Student: The target is a UPF0033 domain-containing protein from a SAR202 cluster bacterium: MELDVRGEICPYPMMKAVDAMKQLKGSDSVVVITDHAPCLDTIPPQAGRFGYTCEIEESGGAEWTIKLIPNGGVS

The starting minibinder is: SKNELKAKIAKIIDRAIEKRAEPSKVEEVKKFADDMLDDMLDEMMEEYDPNNVEKQARKYAKEFGMMFMLSKEDTEEIRDLLLNYLKNQ

A model of the two together, with the target as the first chain:
């Protein structure tokens, strides 16, 4: 599931990420695309609560992709 | 009571949401916060340990503070509310 939250500010991006993890319950990964740096501090701590791990990729130009991956894996 | 605890914490969190969230998103974030408050308080009580109430209060206050980007002052107020509730169980 891909969530494009560029232009949004916390706590809204974190809310969307949490809602997605709760809905999917580990059945798929969640990819969050953000241009709001505080998301790098607010989203990763939530991953563990729902059984996900978090990988962050910097896209350049102050954009980041936060990948939330179920601990049991997608496949 | 648990309902009184929820109401007090919700006031703190709602006030922070009104201050930080974009006006068009405030209602959605408040509804999310209410659901998360219920879930996290239920989780806290499932893990209730009368020998570790201070540690539990600090853990969950920190989680609320991180989730909603609360001030240190608001986070400590929540911690004290949780601790007082846990001590009276």
């Amino acid at each position: 599931m891909e969530l494009d939250v560029r232009g949004e500010i916390c706590p809204y991006p974190m809310m969307k990420a949490v809602d997605a993890m709760k809905q999917l319950k580990g059945s798929d990964s969640v990819v969050v695309i953000t241009d709001h740096a505080p998301c790098l501090d607010t989203i990763p701590p939530q991953a563990g609560r729902f059984g996900y791990t978090c990988e962050i990729e910097e896209s350049g130009g102050a954009e980041w992709t936060i990948k939330l991956i179920p601990n049991g894996g997608v496949s | 009571s648990k309902n009184e605890l929820k109401a007090k914490i919700a006031k703190i969190i709602d006030r922070a949401i009104e201050k930080r969230a974009e006006p068009s998103k405030v209602e959605e974030v408040k509804k999310f916060a209410d659901d998360m408050l219920d879930d996290m308080l239920d989780e806290m009580m499932e893990e209730y340990d009368p020998n570790n109430v201070e540690k539990q209060a600090r853990k969950y206050a920190k989680e609320f503070g991180m989730m909603f980007m609360l001030s240190k002052e608001d986070t400590e107020e929540i911690r004290d509310l949780l601790l007082n509730y846990l001590k009276n169980q």

Tutor: Every structure and binding outcome here is a computational prediction, not an assay result.

Student: In the binder, is aspartate in place of Glu22, with tryptophan in place of Phe32, an upgrade?

Tutor: No, more of a predicted sidegrade, so the starting design remains the incumbent. Trp32 keeps phenylalanine's contacts with target Met14, Met15 and Val18 and adds a hydrogen bond to target Asp19. Asp22, in a loop, loses target Ile9 and still faces the like-charged target Glu8.

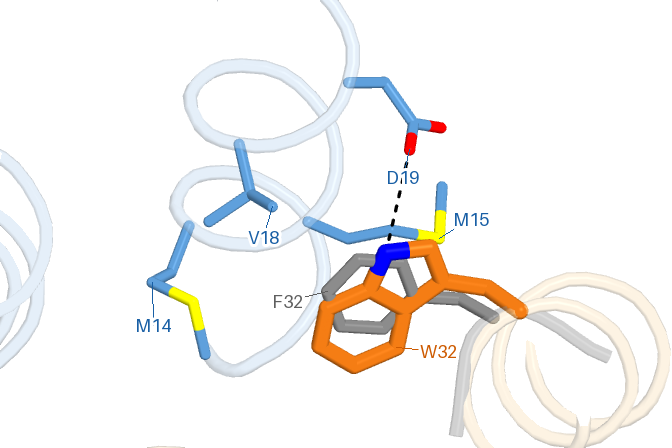
Tryptophan in place of Phe32 beside target Met14, Met15, Val18 and Asp19, with old side chains gray, new ones orange and target residues blue. Each close-up shows one of several predicted models, with close polar atoms joined by dashes; the text follows the consensus of the predictions, so the two can differ.

Student: Do proline in place of Glu22, glycine in place of Asp39 and aspartate in place of Glu63 make a weaker or stronger partner?

Tutor: Weaker, it appears from the prediction. Pro22 only grazes target Tyr12, and three salt bridges disappear: binder 39 to target Lys22, binder 63 to target Arg49, and binder Lys25 to target Glu8. Aspartate may be too short to reach Arg49.

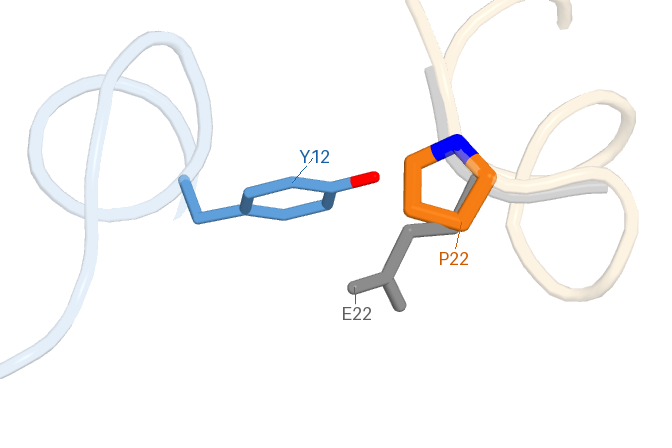
Proline in place of Glu22 near target Tyr12, with the old binder laid onto the new pose.

Student: How would asparagine in place of Lys25 and histidine in place of Met67 change the interaction?

Tutor: They would weaken it, the model suggests, leaving no reliable pose. In the incumbent, Lys25 pairs with target Glu8 and lies against target Tyr12, while Met67 in helix 3 meets target Met14. Polar histidine may suit that greasy neighbour poorly.

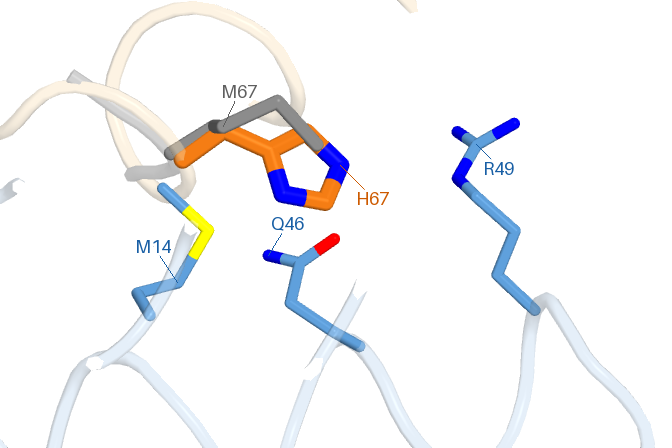
Histidine in place of Met67 near target Met14, Gln46 and Arg49, with the mutant laid onto the incumbent's pose.

Student: Is complex formation favoured by glutamine in place of Lys25, alanine in place of Val29 and glycine in place of Met66?

Tutor: Disfavoured, computationally, and the mutant's placement is uncertain. Val29 normally rests on target Pro11 and Met15, and Met66 on target Pro45. Shrinking both plausibly removes hydrophobic packing, and glycine can loosen a helix.

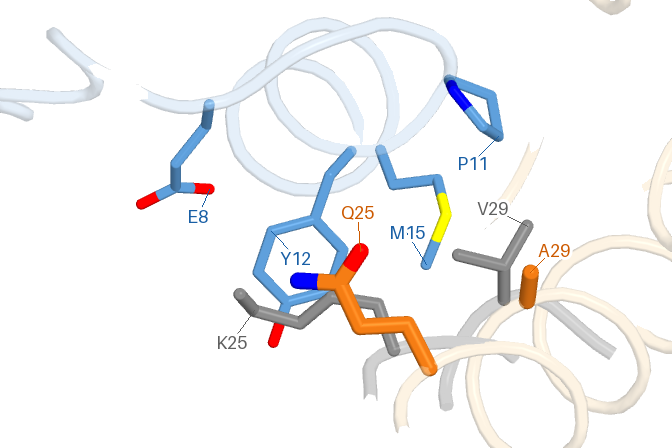
Alanine in place of Val29 and glutamine in place of Lys25, with target Glu8, Pro11, Tyr12 and Met15.

Student: Any binding penalty from methionine in place of Glu28 and leucine in place of Met40?

Tutor: Yes, a predicted penalty. In helix 2, Met28 keeps target Met15 and adds target Tyr12, while Leu40 stays against target Arg49. Elsewhere, binder Glu22 and Lys25 disengage from the target's Glu8–Ile9 stretch, which may offset the added packing.

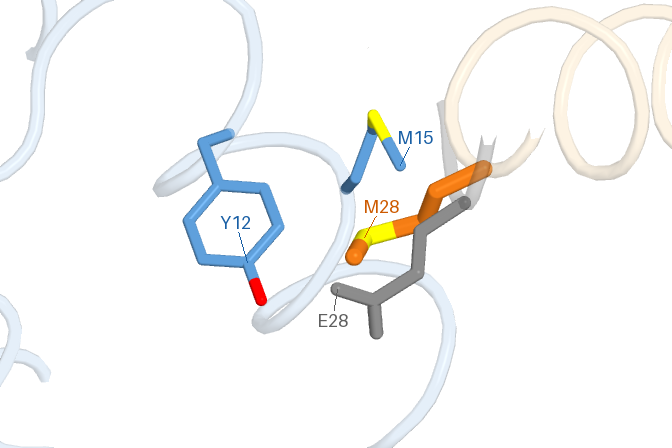
Methionine in place of Glu28, with target Tyr12 and Met15.

Student: In what direction would arginine in place of Met36 and phenylalanine in place of Met67 move binding?

Tutor: Downward, as modelled, with no dependable pose. Met36 lightly brushes target Val18, Lys22, Arg49 and Phe50, so arginine could bring a positive charge near two others. Phe67 also adds bulk where methionine met target Met14.

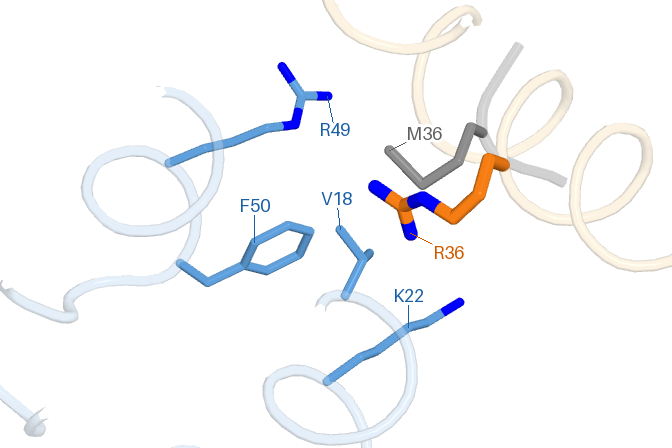
Arginine in place of Met36, with target Val18, Lys22, Arg49 and Phe50.

Student: Are leucine in place of Glu28, valine in place of Met40 and phenylalanine in place of Met67 an upgrade?

Tutor: No, a computed sidegrade. Leu28 and Val40 retain target Met15 and Arg49, and Phe67 reaches beyond target Met14 to Thr42 and Gln46. The pose shifts, and binder Lys25 loses its salt bridge. Since Phe67 is tolerated here, Arg36 looks the likelier problem in the previous mutant.

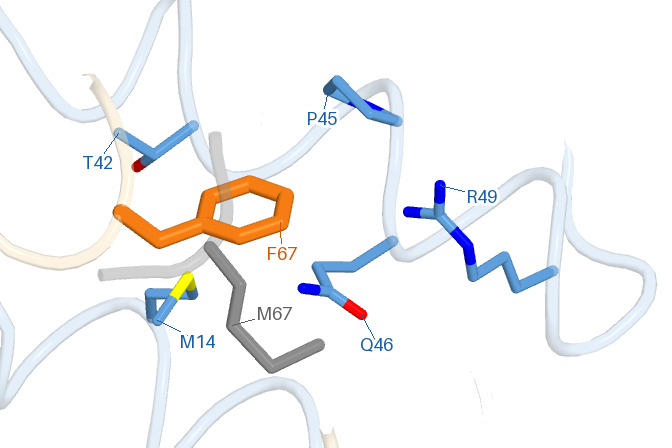
Phenylalanine in place of Met67, with target Met14, Thr42, Pro45, Gln46 and Arg49.

Student: Weaker or stronger with glycine in place of Glu22, arginine in place of Lys25 and arginine in place of Glu63?

Tutor: Predicted weaker, without a trustworthy pose. Glycine has no side chain to offer target Ile9. Arg25 preserves lysine's charge, but Arg63 turns the salt-bridge partner of target Arg49 into a likely source of repulsion.

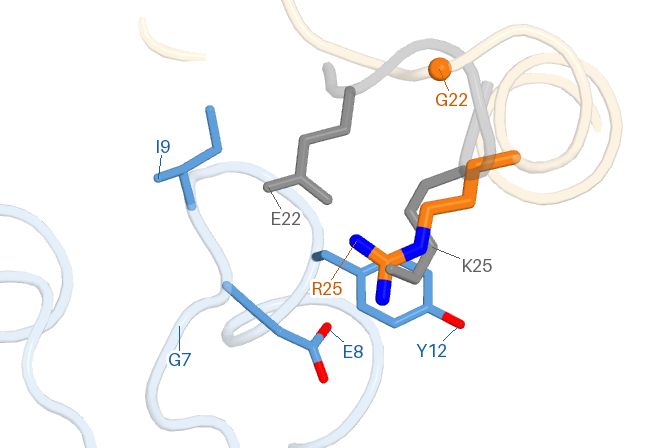
Arginine in place of Lys25 and glycine in place of Glu22, with target Gly7, Glu8, Ile9 and Tyr12.

Student: How would methionine in place of Phe32 and isoleucine in place of Glu43 change the interaction?

Tutor: They are expected to weaken it, and the docking becomes uncertain. Methionine may cover target Met14, Met15 and Val18 less well than a ring, and isoleucine cannot reproduce Glu43's salt bridge with target Arg49. Either could be responsible.

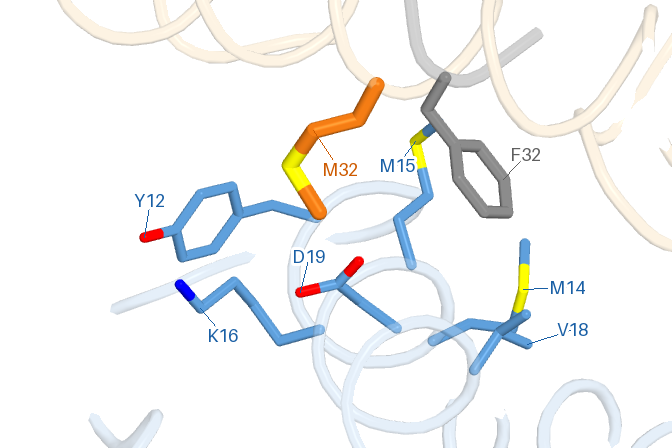
Methionine in place of Phe32, with target Tyr12, Met14, Met15, Val18 and Asp19.

Student: Do aspartate in place of Glu22, arginine in place of Glu28 and lysine in place of Glu63 favour the complex?

Tutor: They disfavour it in the prediction, which finds no convincing arrangement. Asp22 was tolerated earlier, so suspicion falls on Arg28, replacing a contact with target Met15, and Lys63, again a positive charge where glutamate paired with target Arg49.

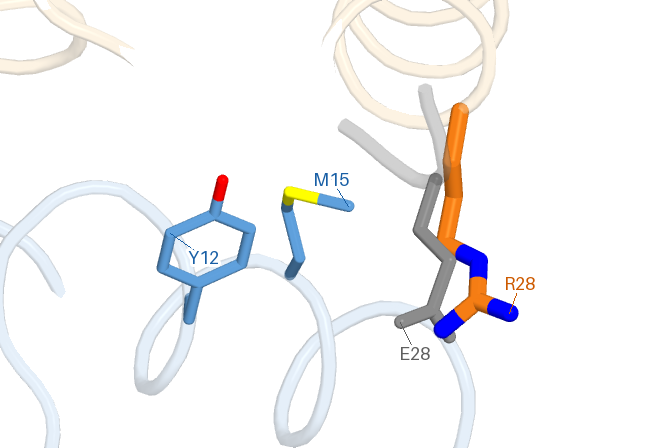
Arginine in place of Glu28, with target Tyr12 and Met15.

Student: Any penalty from arginine in place of Glu22, isoleucine in place of Asp39 and arginine in place of Glu73?

Tutor: None; it's a predicted bonus, and this mutant becomes the incumbent. Arg22 replaces repulsion from target Glu8 with a salt bridge, while binder Lys25 loses its own. Ile39 trades a bridge to target Lys22 for packing against target Arg49 and Phe50. Binder Met36 also settles against Phe50, and Glu63 hydrogen-bonds to target Gln46. Arg73 makes no lasting contact. Both charge matching and hydrophobic cover may contribute.

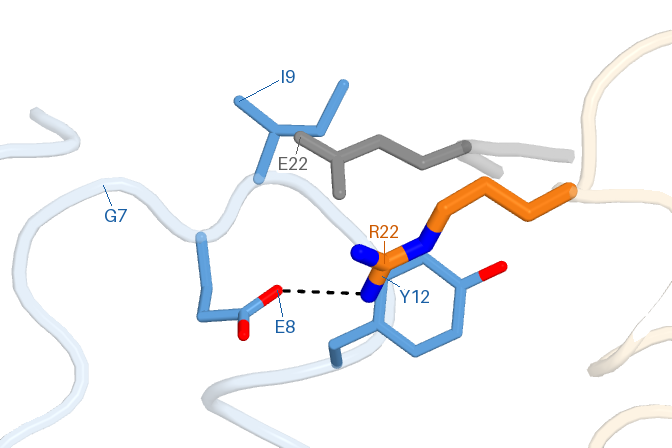
Arginine in place of Glu22, with target Gly7, Glu8, Ile9 and Tyr12.

Student: Which way would tryptophan in place of Arg22, glutamate in place of Met40 and glutamine in place of Met66 move binding?

Tutor: Sharply downward, as computed. Trp22 exchanges the bridge to target Glu8 for contact with target Ile9 and Pro11, and Gln66 stays marginal. Glu40 gains a bridge to target Arg49, but binder Val29, Met36 and Glu63 lose their contacts with target Met15, Phe50 and Gln46, respectively. Those losses may outweigh the gains.

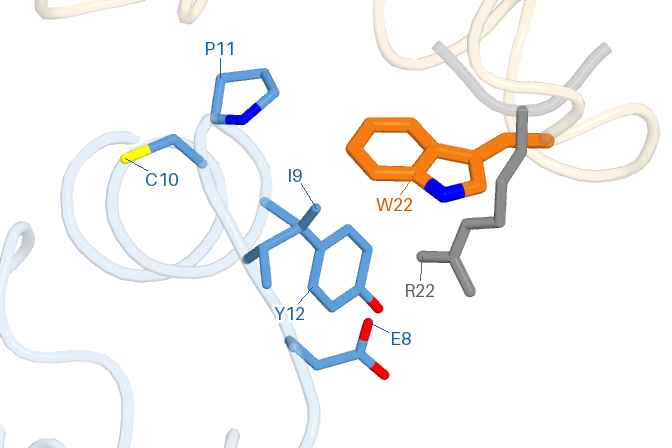
Tryptophan in place of Arg22, with target Glu8, Ile9, Cys10, Pro11 and Tyr12.

Student: Is serine in place of Asp49, with leucine in place of Met66, an upgrade?

Tutor: Yes, a predicted upgrade, and both are carried forward. Binder loop position 49 has no stable target contact either way. Leu66, like methionine, skims target Asp41 and Thr42, adding a light touch on Cys10. Binder Glu63 gains target Pro45, while Arg22 loses its salt bridge. These contacts don't clearly explain the improvement.

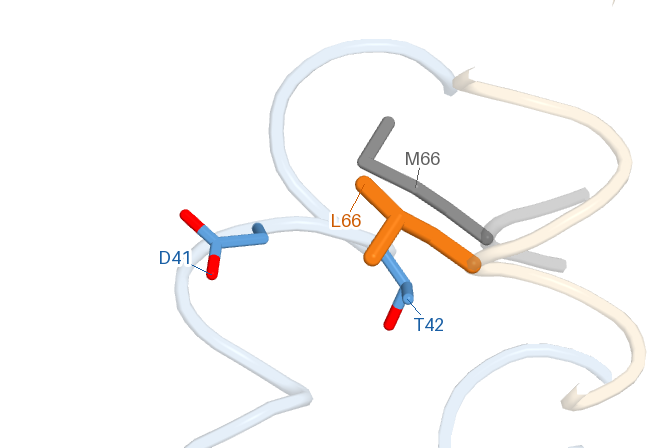
Leucine in place of Met66, with target Asp41 and Thr42.

Student: Do methionine in place of Glu4, leucine in place of Phe64 and valine in place of Ile78 make a weaker or stronger partner?

Tutor: Stronger, it appears from the model, giving a new incumbent. These sit in helices 1, 3 and 4, and none engages the target steadily before or after. An effect on the binder's own packing is only a guess.

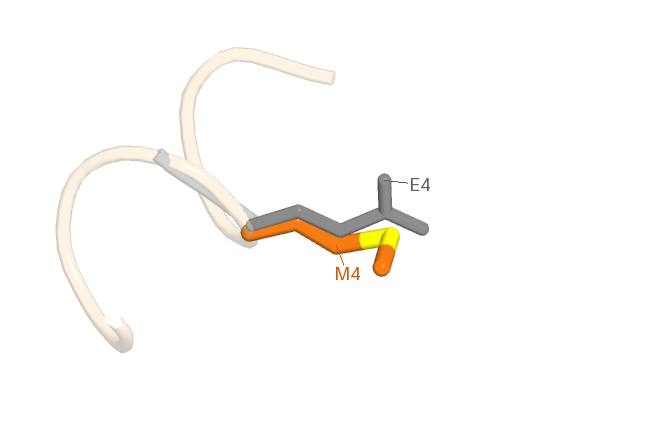
Methionine in place of Glu4, with no target residue close enough to draw.

Student: How would alanine in place of Lys25, serine in place of Asp35 and valine in place of Met69 change the interaction?

Tutor: They likely wouldn't, by prediction, so the incumbent stays. Ala25 still meets target Tyr12, and lysine had already lost its bridge. Position 35 remains barely within reach of target Lys22. Val69 loosens the contact with target Cys10, while binder Phe68 picks up target Pro11, perhaps compensating.

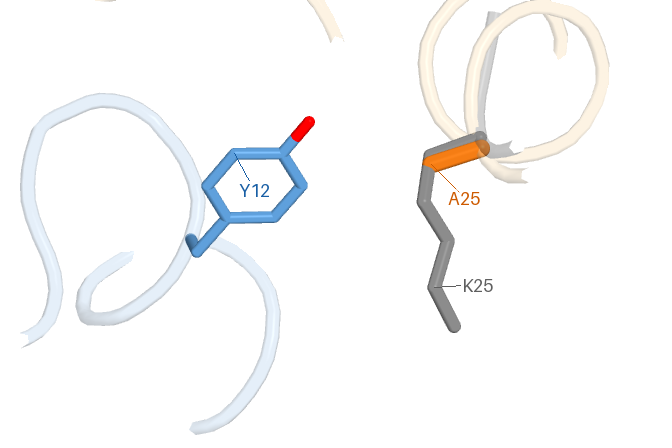
Alanine in place of Lys25, with target Tyr12.

Student: Is complex formation favoured by alanine in place of Arg22 and glutamine in place of Glu43?

Tutor: Disfavoured, in the model. The incumbent's Arg22 lies against target Tyr12 and makes a backbone hydrogen bond with it; alanine hardly reaches it. Gln43 still contacts target Arg49, but a hydrogen bond replaces the salt bridge. Both losses could matter.

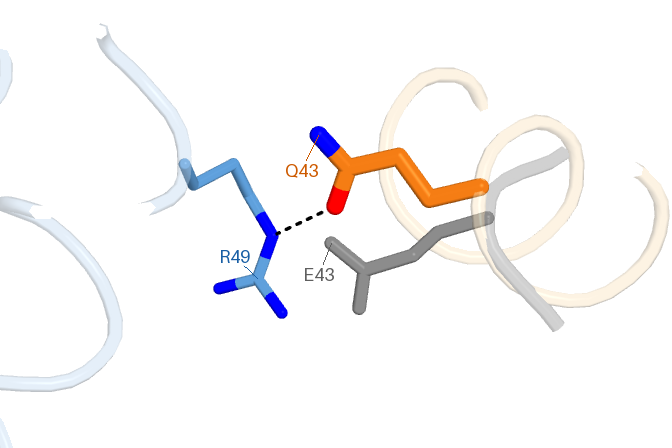
Glutamine in place of Glu43, with target Arg49.

Student: Any binding penalty from arginine in place of Glu47 and proline in place of Val53?

Tutor: Yes, a computed penalty. Neither position holds a target contact before or after, so contacts don't explain it. Proline might disturb helix 3, or the charge reversal might unsettle helix 2.

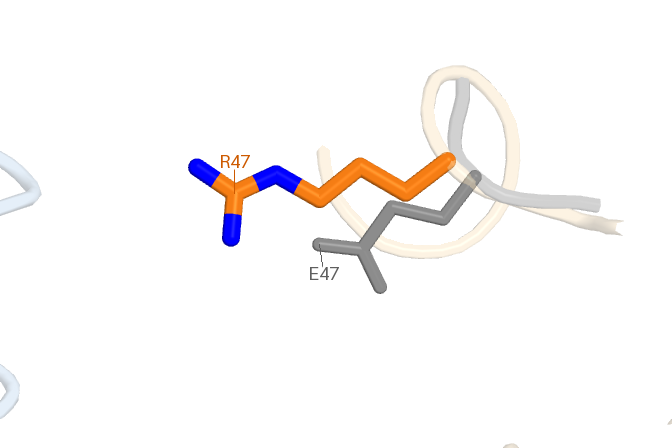
Arginine in place of Glu47, with no target residue close enough to draw.

Student: Which design is best overall?

Tutor: The incumbent carrying Met4, Arg22, Ile39, Ser49, Leu64, Leu66, Arg73 and Val78. It is predicted to bind far better than the start, with a confidently modelled interface.

Its sequence is: SKNMLKAKIAKIIDRAIEKRARPSKVEEVKKFADDMLDIMLDEMMEEYSPNNVEKQARKYAKELGLMFMLSKRDTEEVRDLLLNYLKNQ

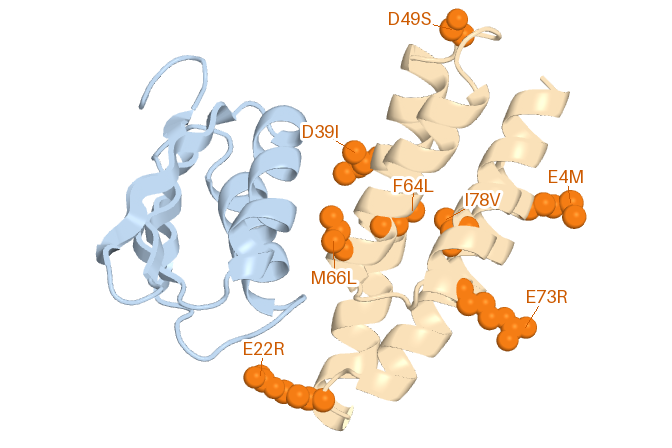
The final complex, with the target pale blue, the binder pale orange and side chains that differ from the start as orange spheres.

Student: What does this target want from a binder?

Tutor: The predictions favour hydrophobic cover over target Met14, Met15 and Val18, supplied by an aromatic ring at binder 32, flanked by Val29 and Met67. They favour nonpolar side chains at binder 36, 39 and 40 against target Phe50 and Arg49, with glutamates at 43 and 63 pairing with that arginine. At binder 22 they favour arginine, which ends up against target Tyr12, while 25 can be small in the later design.

They argue against positive charge at binder 36 or 63, losing the charge at 43, and glycine or proline within the helices. Because mutations came in groups, these preferences are inferences, and an added contact alone does not guarantee better predicted binding.